The target is a cold-shock protein from Marinobacter, or possibly one domain of it.

Target sequence, whose residues are named without a prefix: MNDTASDWNEEFMKGKVLHFDPDTKAGLIKDHRGAEFPFSDDQVISSEDVQTGDEVNFRPKGSKKGPFASQIVPLTSGHKSATG

Starting antibody Fv, with heavy (H:) and light (L:) chains each numbered sequentially: VH: DVQLQESGPSLVKPSQTLSLTCSVTGDSSAADIFSWIRKFPGNRLEYMGYVFSKKDTVYNPSLKSRISITRDTSKNQYYLDLNSVTTEDTATYYCANLQLNYWGQGTLVTVSA VL: DIVLTQSPATLSVTPGNSVSLSCRASQSVGKVLHWYQQKSHESPRLLIKYASELESGIPSRFSGSGSGTDFTLSINSVETEDFGMYFCQQSDDLPKTFGGGTKLEIK

Predicted structure:
């Protein structure tokens, strides 16, 4: 069976948030292969906003404009330097 | 379906600012990111950059002091400003999505005195 | 900047024959290397993404291979509509860069 490393498929993948703009609620995730997945905040399954550098699980979806990230689950979201 | 179309002047004088618009029509979202690319005479392609947000842009360092890429999300338009142009900026200018799999038709801009 | 060097600059082929086009990167780009076709008076068309993944709608006679610094685009049984320019493009490191192109022409 051929190994399909990148997935158009229904499986979750891991990636890192490269950009996030809390004003526009839009962002960009890059996976470990270097694939780039735009996303809207409404796809983030978390009570907190993601930040640049956060590692996430997400489901890639295809579109005519290229792939985008859906069902985004932060793996290590939260404060980078919590003191309180 | 998504359509990209570049527009702006076809002739610009040296030392002026080249200003182009990329109009995006069809099924698009606020998460979409669009880039500018140019093709020089002789078939050399140069990636120019993209805008993610007002404070988060990615520019080719070769253009960093002269380039500005902005967007108007209400109009679904993306703008290229290239300052202080010379004849070496003569090229066909394209807009494309971030993954570079959807491209506009391109617009030829000639820089000539 | 990562320099992509394509060879040969021009490749003449009789339709029906197979060809391979080379792209070499000045440093490793992993598999983040893409291939485009551009015909006269048209915009670039993505053929292969991530070194070996065929873009939707592209004929299966196109294929890609490689990783790191050495990449190949192969066209099995070239058809007359395949003639034009071919570019590789890397998105591993900023700025994104293109190769100088290979012109595929009829022999």
């Amino acid at each position: 069976m051929n190994d399909t490393a990148s997935d158009w498929n229904e499986e979750f993948m891991k990636g890192k948030v490269l950009h996030f703009d809390p004003d526009t609620k839009a962002g960009l995730i890059k996976d470990h292969r270097g694939a780039e997945f735009p996303f809207s905040d409404d796809q983030v399954i978390s009570s907190e906003d993601v930040q640049t550098g956060d590692e996430v699980n997400f489901r890639p979806k295809g579109s005519k404009k290229g792939p985008f990230a859906s069902q985004i689950v932060p793996l290590t979201s939260g404060h980078k330097s919590a003191t309180g | 379906d998504v359509q990209l179309q570049e527009s702006g002047p076809s002739l610009v004088k040296p030392s002026q600012t080249l200003s182009l618009t990329c109009s995006v029509t069809g099924d698009s979202s606020a998460a979409d990111i669009f880039s500018w690319i140019r093709k020089f005479p002789g078939n050399r392609l140069e990636y120019m950059g993209y805008v993610f947000s007002k404070k988060d842009t990615v520019y080719n360092p070769s253009l960093k002091s002269r380039i500005s890429i902005t967007r108007d999300t209400s109009k679904n338009q993306y703008y290229l400003d290239l300052n202080s142009v010379t004849t070496e900026d003569t090229a066909t200018y394209y807009c494309a999505n971030l993954q570079l799999n959807y491209w506009g038709q391109g617009t030829l801009v000639t820089v000539s005195a | 900047d990562i320099v992509l060097t394509q060879s040969p600059a021009t490749l003449s082929v009789t339709p029906g024959n197979s060809v391979s086009l080379s792209c070499r990167a000045s440093q490793s780009v992993g598999k983040v290397l893409h291939w485009y076709q551009q015909k006269s008076h048209e915009s670039p068309r993505l053929l292969i993404k991530y070194a070996s993944e065929l873009e939707s709608g592209i004929p299966s006679r196109f294929s890609g291979s490689g990783s790191g610094t050495d990449f190949t685009l192969s066209i099995n049984s070239v058809e007359t509509e395949d003639f034009g320019m071919y570019f590789c493009q890397q998105s591993d490191d900023l700025p994104k860069t293109f190769g100088g192109g290979t012109k595929l022409e009829i022999k």

All structures and binding outcomes here come from computer prediction, and none has been measured in the laboratory.

## Round 1: H:D32R

H:D32, in CDR-H1, rests against K65 and forms a salt bridge with it. What does reversing its charge do?

Result: Computed binding goes down, and the starting design remains the reference. The model cannot place the variant reliably. Arginine probably turns an attraction to the lysine into a repulsion.

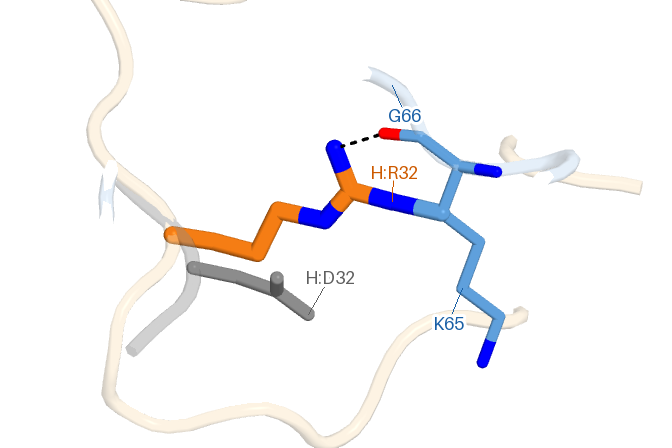
H:D32R near K65 and G66, with the old side chain in gray, the new one in orange and target residues in blue. Dashes in these pictures mark polar contacts in a single prediction; only those that persist from model to model count as bonds in the text.

## Round 2: L:Y50N

The ring of L:Y50, in CDR-L2, lies against R33 and A35. How does a small, polar asparagine compare?

Result: The variant is a poorer predicted binder, with no dependable pose, and is dropped. Asparagine likely lacks the broad face that tyrosine offers these residues.

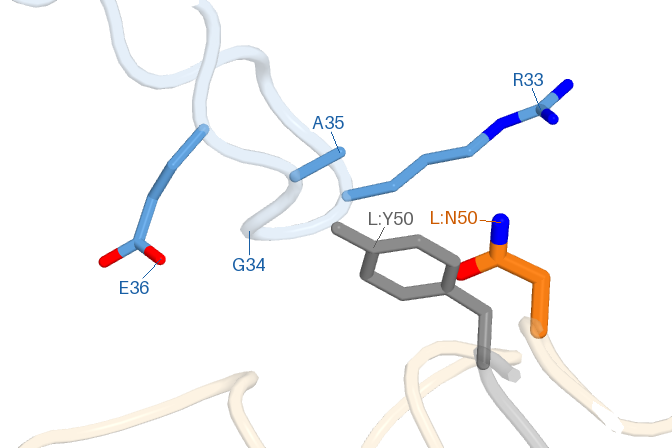
L:Y50N beside target residues R33, G34, A35 and E36.

## Round 3: L:E53W

Also in CDR-L2, L:E53 makes a salt bridge with R33. What happens with a large aromatic in its place?

Result: The calculation is essentially indifferent, so the reference stands. Tryptophan touches D7 and W8 near the target's N-terminus, while the salt bridge and the packing of L:Y50 on R33 disappear. Gains and losses may cancel.

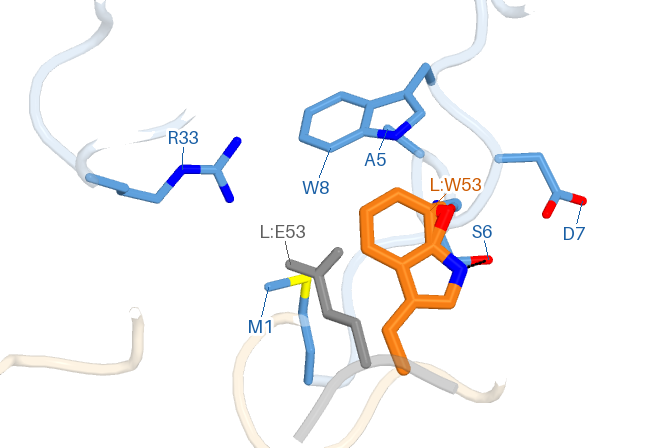
L:E53W with target residues M1, A5, S6, D7, W8 and R33.

## Round 4: H:S28I + H:F52M + H:V58I

H:S28 in CDR-H1 grazes K65. In CDR-H2, H:V58 grazes H19, and H:F52 covers H19, F20, D21, A26 and G27. How do two isoleucines and a methionine fare here?

Result: The combination is computed to be unfavorable and is set aside. Its position on the target is uncertain, and the loss cannot be assigned to any one mutation.

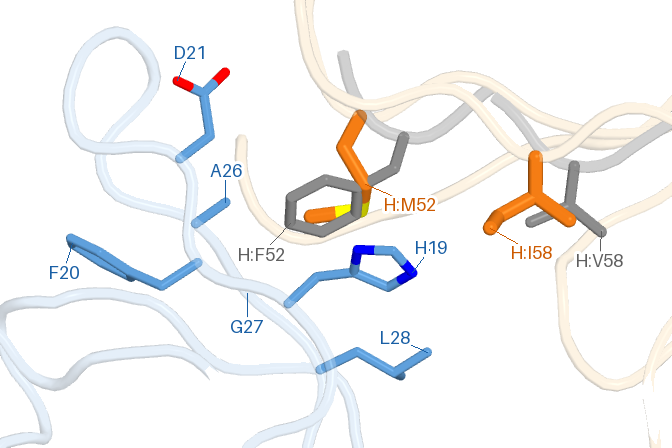
H:F52M and H:V58I near target residues H19 to D21 and A26 to L28.

## Round 5: H:D56F

H:D56, in CDR-H2, touches H19 and hydrogen bonds to it. What follows when a nonpolar ring replaces the acid?

Result: This is a better predicted binder and becomes the reference. H:F56 lies against H19 and D21. Elsewhere, H:F34 meets K65, H:L98 trades L28 and E36 for P38, and H:Y50 loses its hydrogen bond to H19. Covering this strand with a ring, and removing a negative charge near D21, probably outweighs the lost hydrogen bonds.

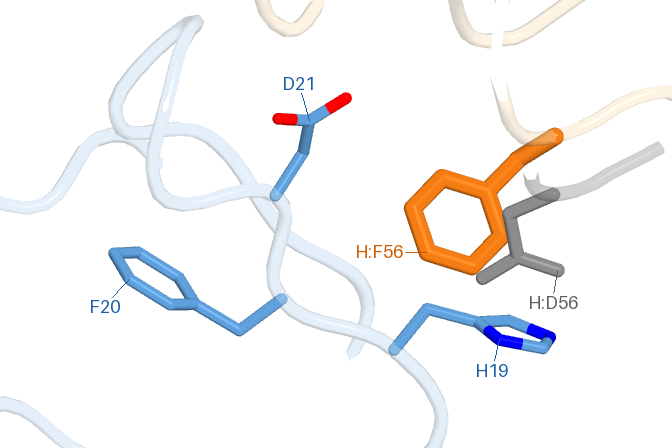
H:D56F next to target residues H19, F20 and D21.

## Round 6: L:Y50N

With H:F56 installed, L:Y50 still sits against R33 and A35. What does asparagine do in this setting?

Result: The calculation strongly disfavors it, and the tyrosine stays. Again no reliable pose emerges. A loss in both backgrounds suggests that the ring's packing matters in its own right.

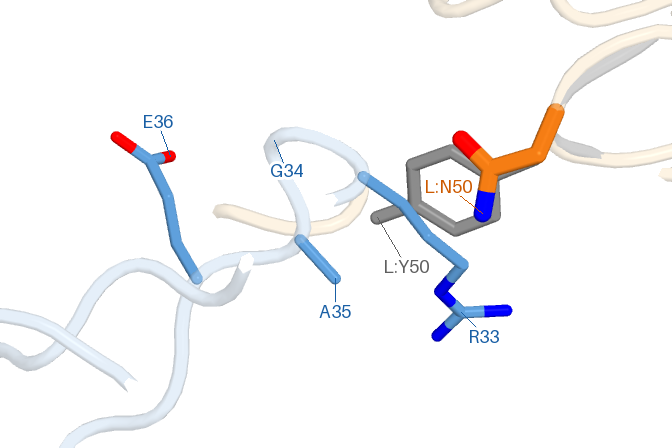
L:Y50N overlaid on the earlier design's pose, with target residues R33 to E36.

## Round 7: H:F34W + H:L98D + L:E53Q

H:F34 contacts K65, H:L98 in CDR-H3 contacts P38, and L:E53 pairs with R33. What comes of enlarging the first, charging the second and neutralizing the third?

Result: Computed binding falls sharply, the pose is unresolved, and none of the mutations is kept. An acid near P38 and E36 is a plausible culprit, and round 3 suggests the L:E53 salt bridge is replaceable, but the effects cannot be separated.

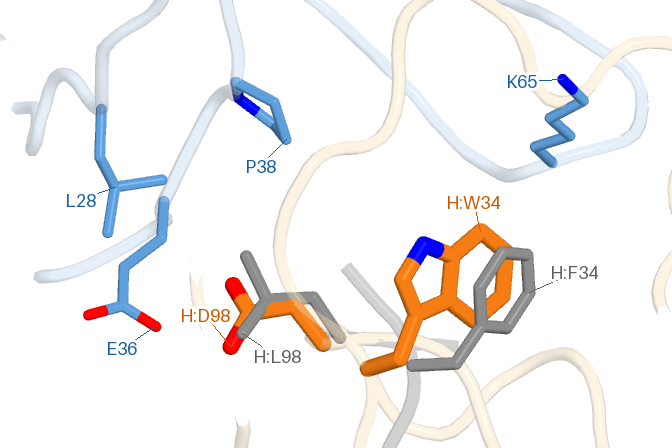
H:L98D and H:F34W overlaid on the earlier design's pose, with target residues L28, E36, P38 and K65.

## Round 8: H:Y102L

H:Y102, at the end of CDR-H3, lies along the target loop formed by K64, K65 and G66. How does leucine perform there?

Result: The variant is a much poorer predicted binder and is discarded. The model finds no convincing placement. Leucine probably cannot match the flat surface that tyrosine presents to the lysine side chains and loop backbone.

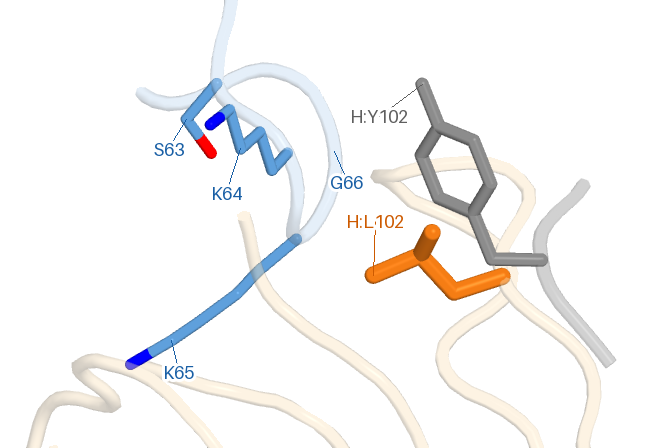
H:Y102L overlaid on the earlier design's pose, with target residues S63 to G66.

## Round 9: H:L98K

H:L98 leans on P38, with L28 and E36 close by. What is the effect of a positive charge here?

Result: The mutation is computed to be highly unfavorable, so leucine remains. No trustworthy pose is obtained. Although lysine could in principle pair with E36, burying its charge near P38 and L28 likely costs too much.

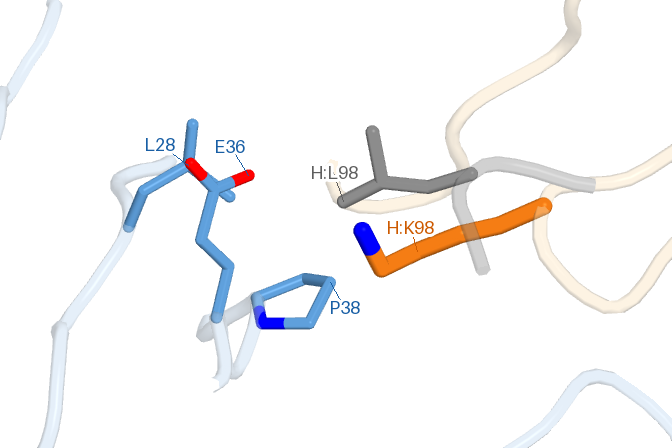
H:L98K among target residues L28, E36 and P38.

## Round 10: H:F56E + H:L98Y + L:V32L

H:F56 covers H19 and D21, H:L98 meets P38, and L:V32 in CDR-L1 only brushes R33 and G34. How does an acid at the first site work with larger side chains at the others?

Result: The set is heavily disfavored by the calculation, lacks a clear pose and is not adopted. Glutamate may repel D21 and tyrosine may crowd P38, though this round isolates neither effect.

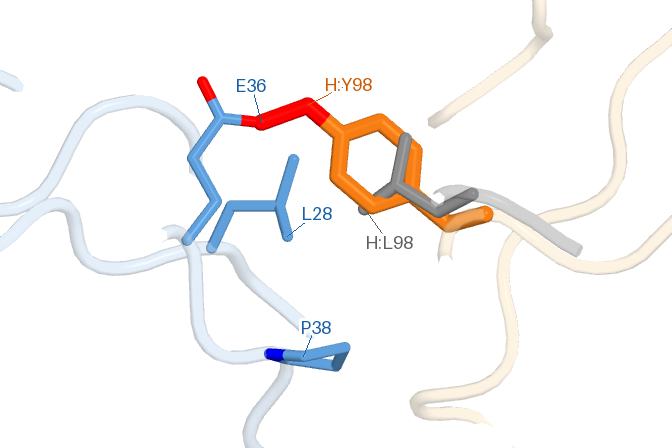
H:L98Y with target residues L28, E36 and P38.

## Round 11: H:F52L

In the reference, H:F52 rests on A26 and G27. What does a smaller, branched hydrophobic side chain do?

Result: Computed binding goes up substantially, making this the new reference. H:L52 keeps the contacts with A26 and G27, while H:F56 extends to F20 and H:L98 regains L28 and E36. Leucine may let its neighbors settle closer to the target's strands. Methionine was part of an unfavorable set in round 4, so it is unclear whether other nonaromatic side chains would serve.

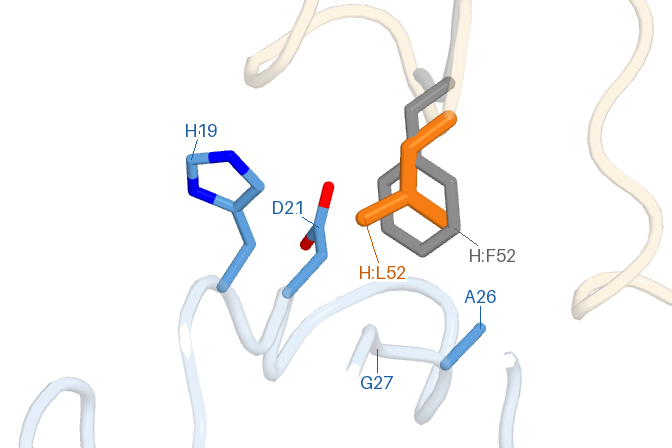
H:F52L near target residues H19, D21, A26 and G27.

## Round 12: H:F56D

H:F56 now spans H19, F20 and D21. With H:L52 present, what happens when the original aspartate returns?

Result: A far poorer predicted binder emerges, with no settled pose, and phenylalanine is retained. As in round 5, the ring seems to suit this patch better than an acid. The benefit of H:L52 may even depend on it.

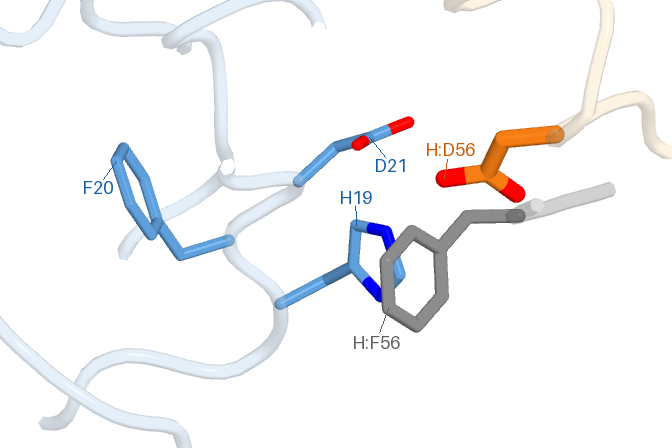
H:F56D beside target residues H19, F20 and D21.

## Round 13: H:S29D

H:S29, in CDR-H1, makes only glancing contact with S40 and K65. What difference does aspartate make?

Result: Computed binding is about level, and the reference is unchanged. H:D29 forms a hydrogen bond to S40. At the edge of the interface, that bond may do little more than replace one with water.

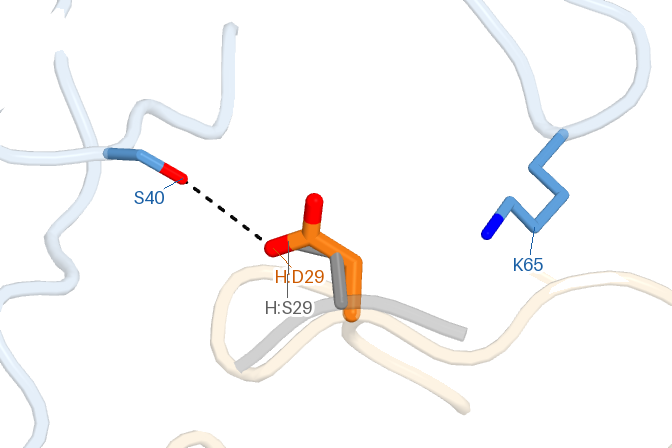
H:S29D with target residues S40 and K65.

## Round 14: H:Y50I

H:Y50, in CDR-H2, only lightly touches H19 and L28. How does isoleucine compare?

Result: The calculation disfavors the mutation by a wide margin and cannot place the variant with confidence, so tyrosine stays. Such light contacts do not explain the loss. The ring may instead support neighboring binder residues.

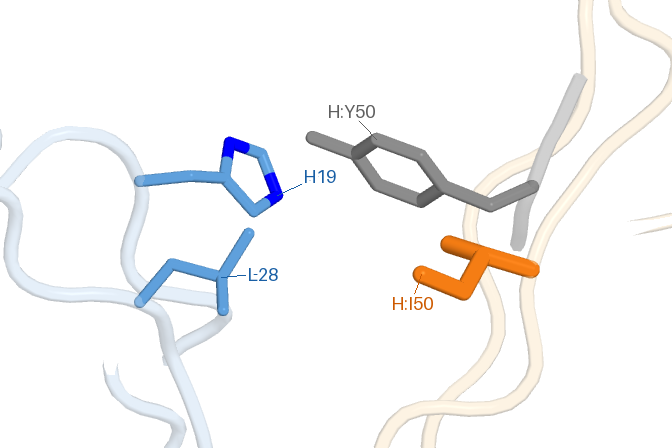
H:Y50I near target residues H19 and L28.

## Round 15: H:N101M + L:K31E + L:D92L

Neither H:N101 in CDR-H3 nor L:K31 in CDR-L1 has a persistent target contact, while L:D92 in CDR-L3 hydrogen bonds to K30 through its backbone. What comes of two hydrophobic substitutions and a charge reversal?

Result: The combination is computed to be favorable and becomes the reference. H:M101 reaches P67, L:E31 forms a salt bridge with R33, and L:L92 preserves the backbone bond. H:V2 gains a backbone hydrogen bond with K64 and H:K55 a salt bridge with D21, while H:L98 loses L28. Both the nonpolar contact and the acid facing arginine plausibly help, but no single mutation can take the credit.

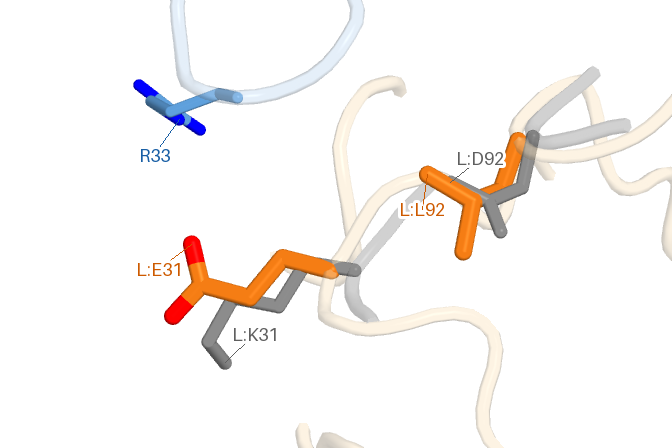
L:D92L and L:K31E, shown with target residue R33.

## Round 16: H:S53Y

H:S53, in CDR-H2, sits against D21 and hydrogen bonds to it. What does the much larger tyrosine do?

Result: Computed binding drops steeply, and serine is kept. The variant has no reliable pose. Tyrosine probably crowds the turn after D21 and holds its hydroxyl too far out to preserve the hydrogen bond.

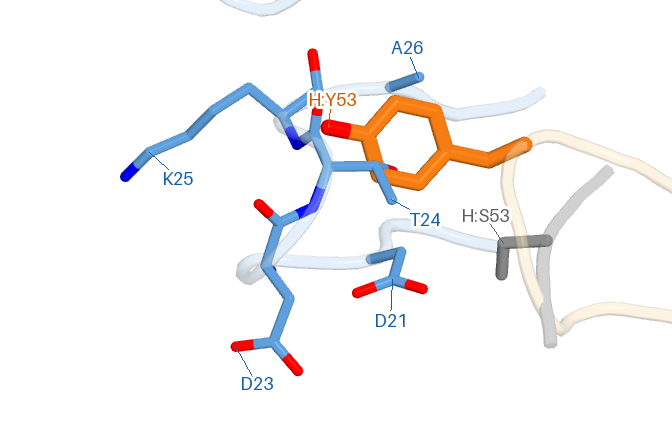
H:S53Y overlaid on the earlier design's pose, with target residues D21 and D23 to A26.

## The final design

The best design overall is the reference from round 15, carrying H:F52L + H:D56F + H:N101M + L:K31E + L:D92L. It is a far better predicted binder than the start, and its interface is modelled with confidence.

Final sequence: VH: DVQLQESGPSLVKPSQTLSLTCSVTGDSSAADIFSWIRKFPGNRLEYMGYVLSKKFTVYNPSLKSRISITRDTSKNQYYLDLNSVTTEDTATYYCANLQLMYWGQGTLVTVSA VL: DIVLTQSPATLSVTPGNSVSLSCRASQSVGEVLHWYQQKSHESPRLLIKYASELESGIPSRFSGSGSGTDFTLSINSVETEDFGMYFCQQSLDLPKTFGGGTKLEIK

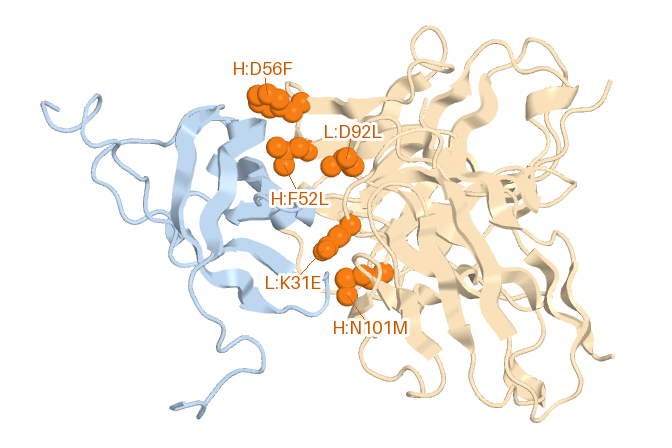
The final complex, with the target in pale blue, the binder in pale orange and side chains that differ from the start as orange spheres.

## What the target wants

On the strands bearing H19 to D21 and A26 to G27, the predictions favor hydrophobic cover from phenylalanine at H:56 and leucine at H:52. D21 is met by the small hydrogen bond donor H:S53 and the positive H:K55.

At the K64 to G66 loop, they favor an acid at H:32 and an aromatic ring at H:102. Nearby, H:L98 fits against E36 and P38, and no replacement tried there is favored. H:N97 and H:Q99 hydrogen bond to the target's backbone, and L:K96 pairs with E36.

Around R33, the calculation favors tyrosine at L:50. Acids flank it at L:53, which can be exchanged for tryptophan, and at L:31. The latter, like H:M101 against P67, is supported only as part of a combination.

The predictions argue against arginine at H:32, an acid at H:56, charge at H:98 and bulk at H:53. They also disfavor giving up the tyrosines at L:50, H:102 and H:50, even though H:Y50 makes little direct contact with the target.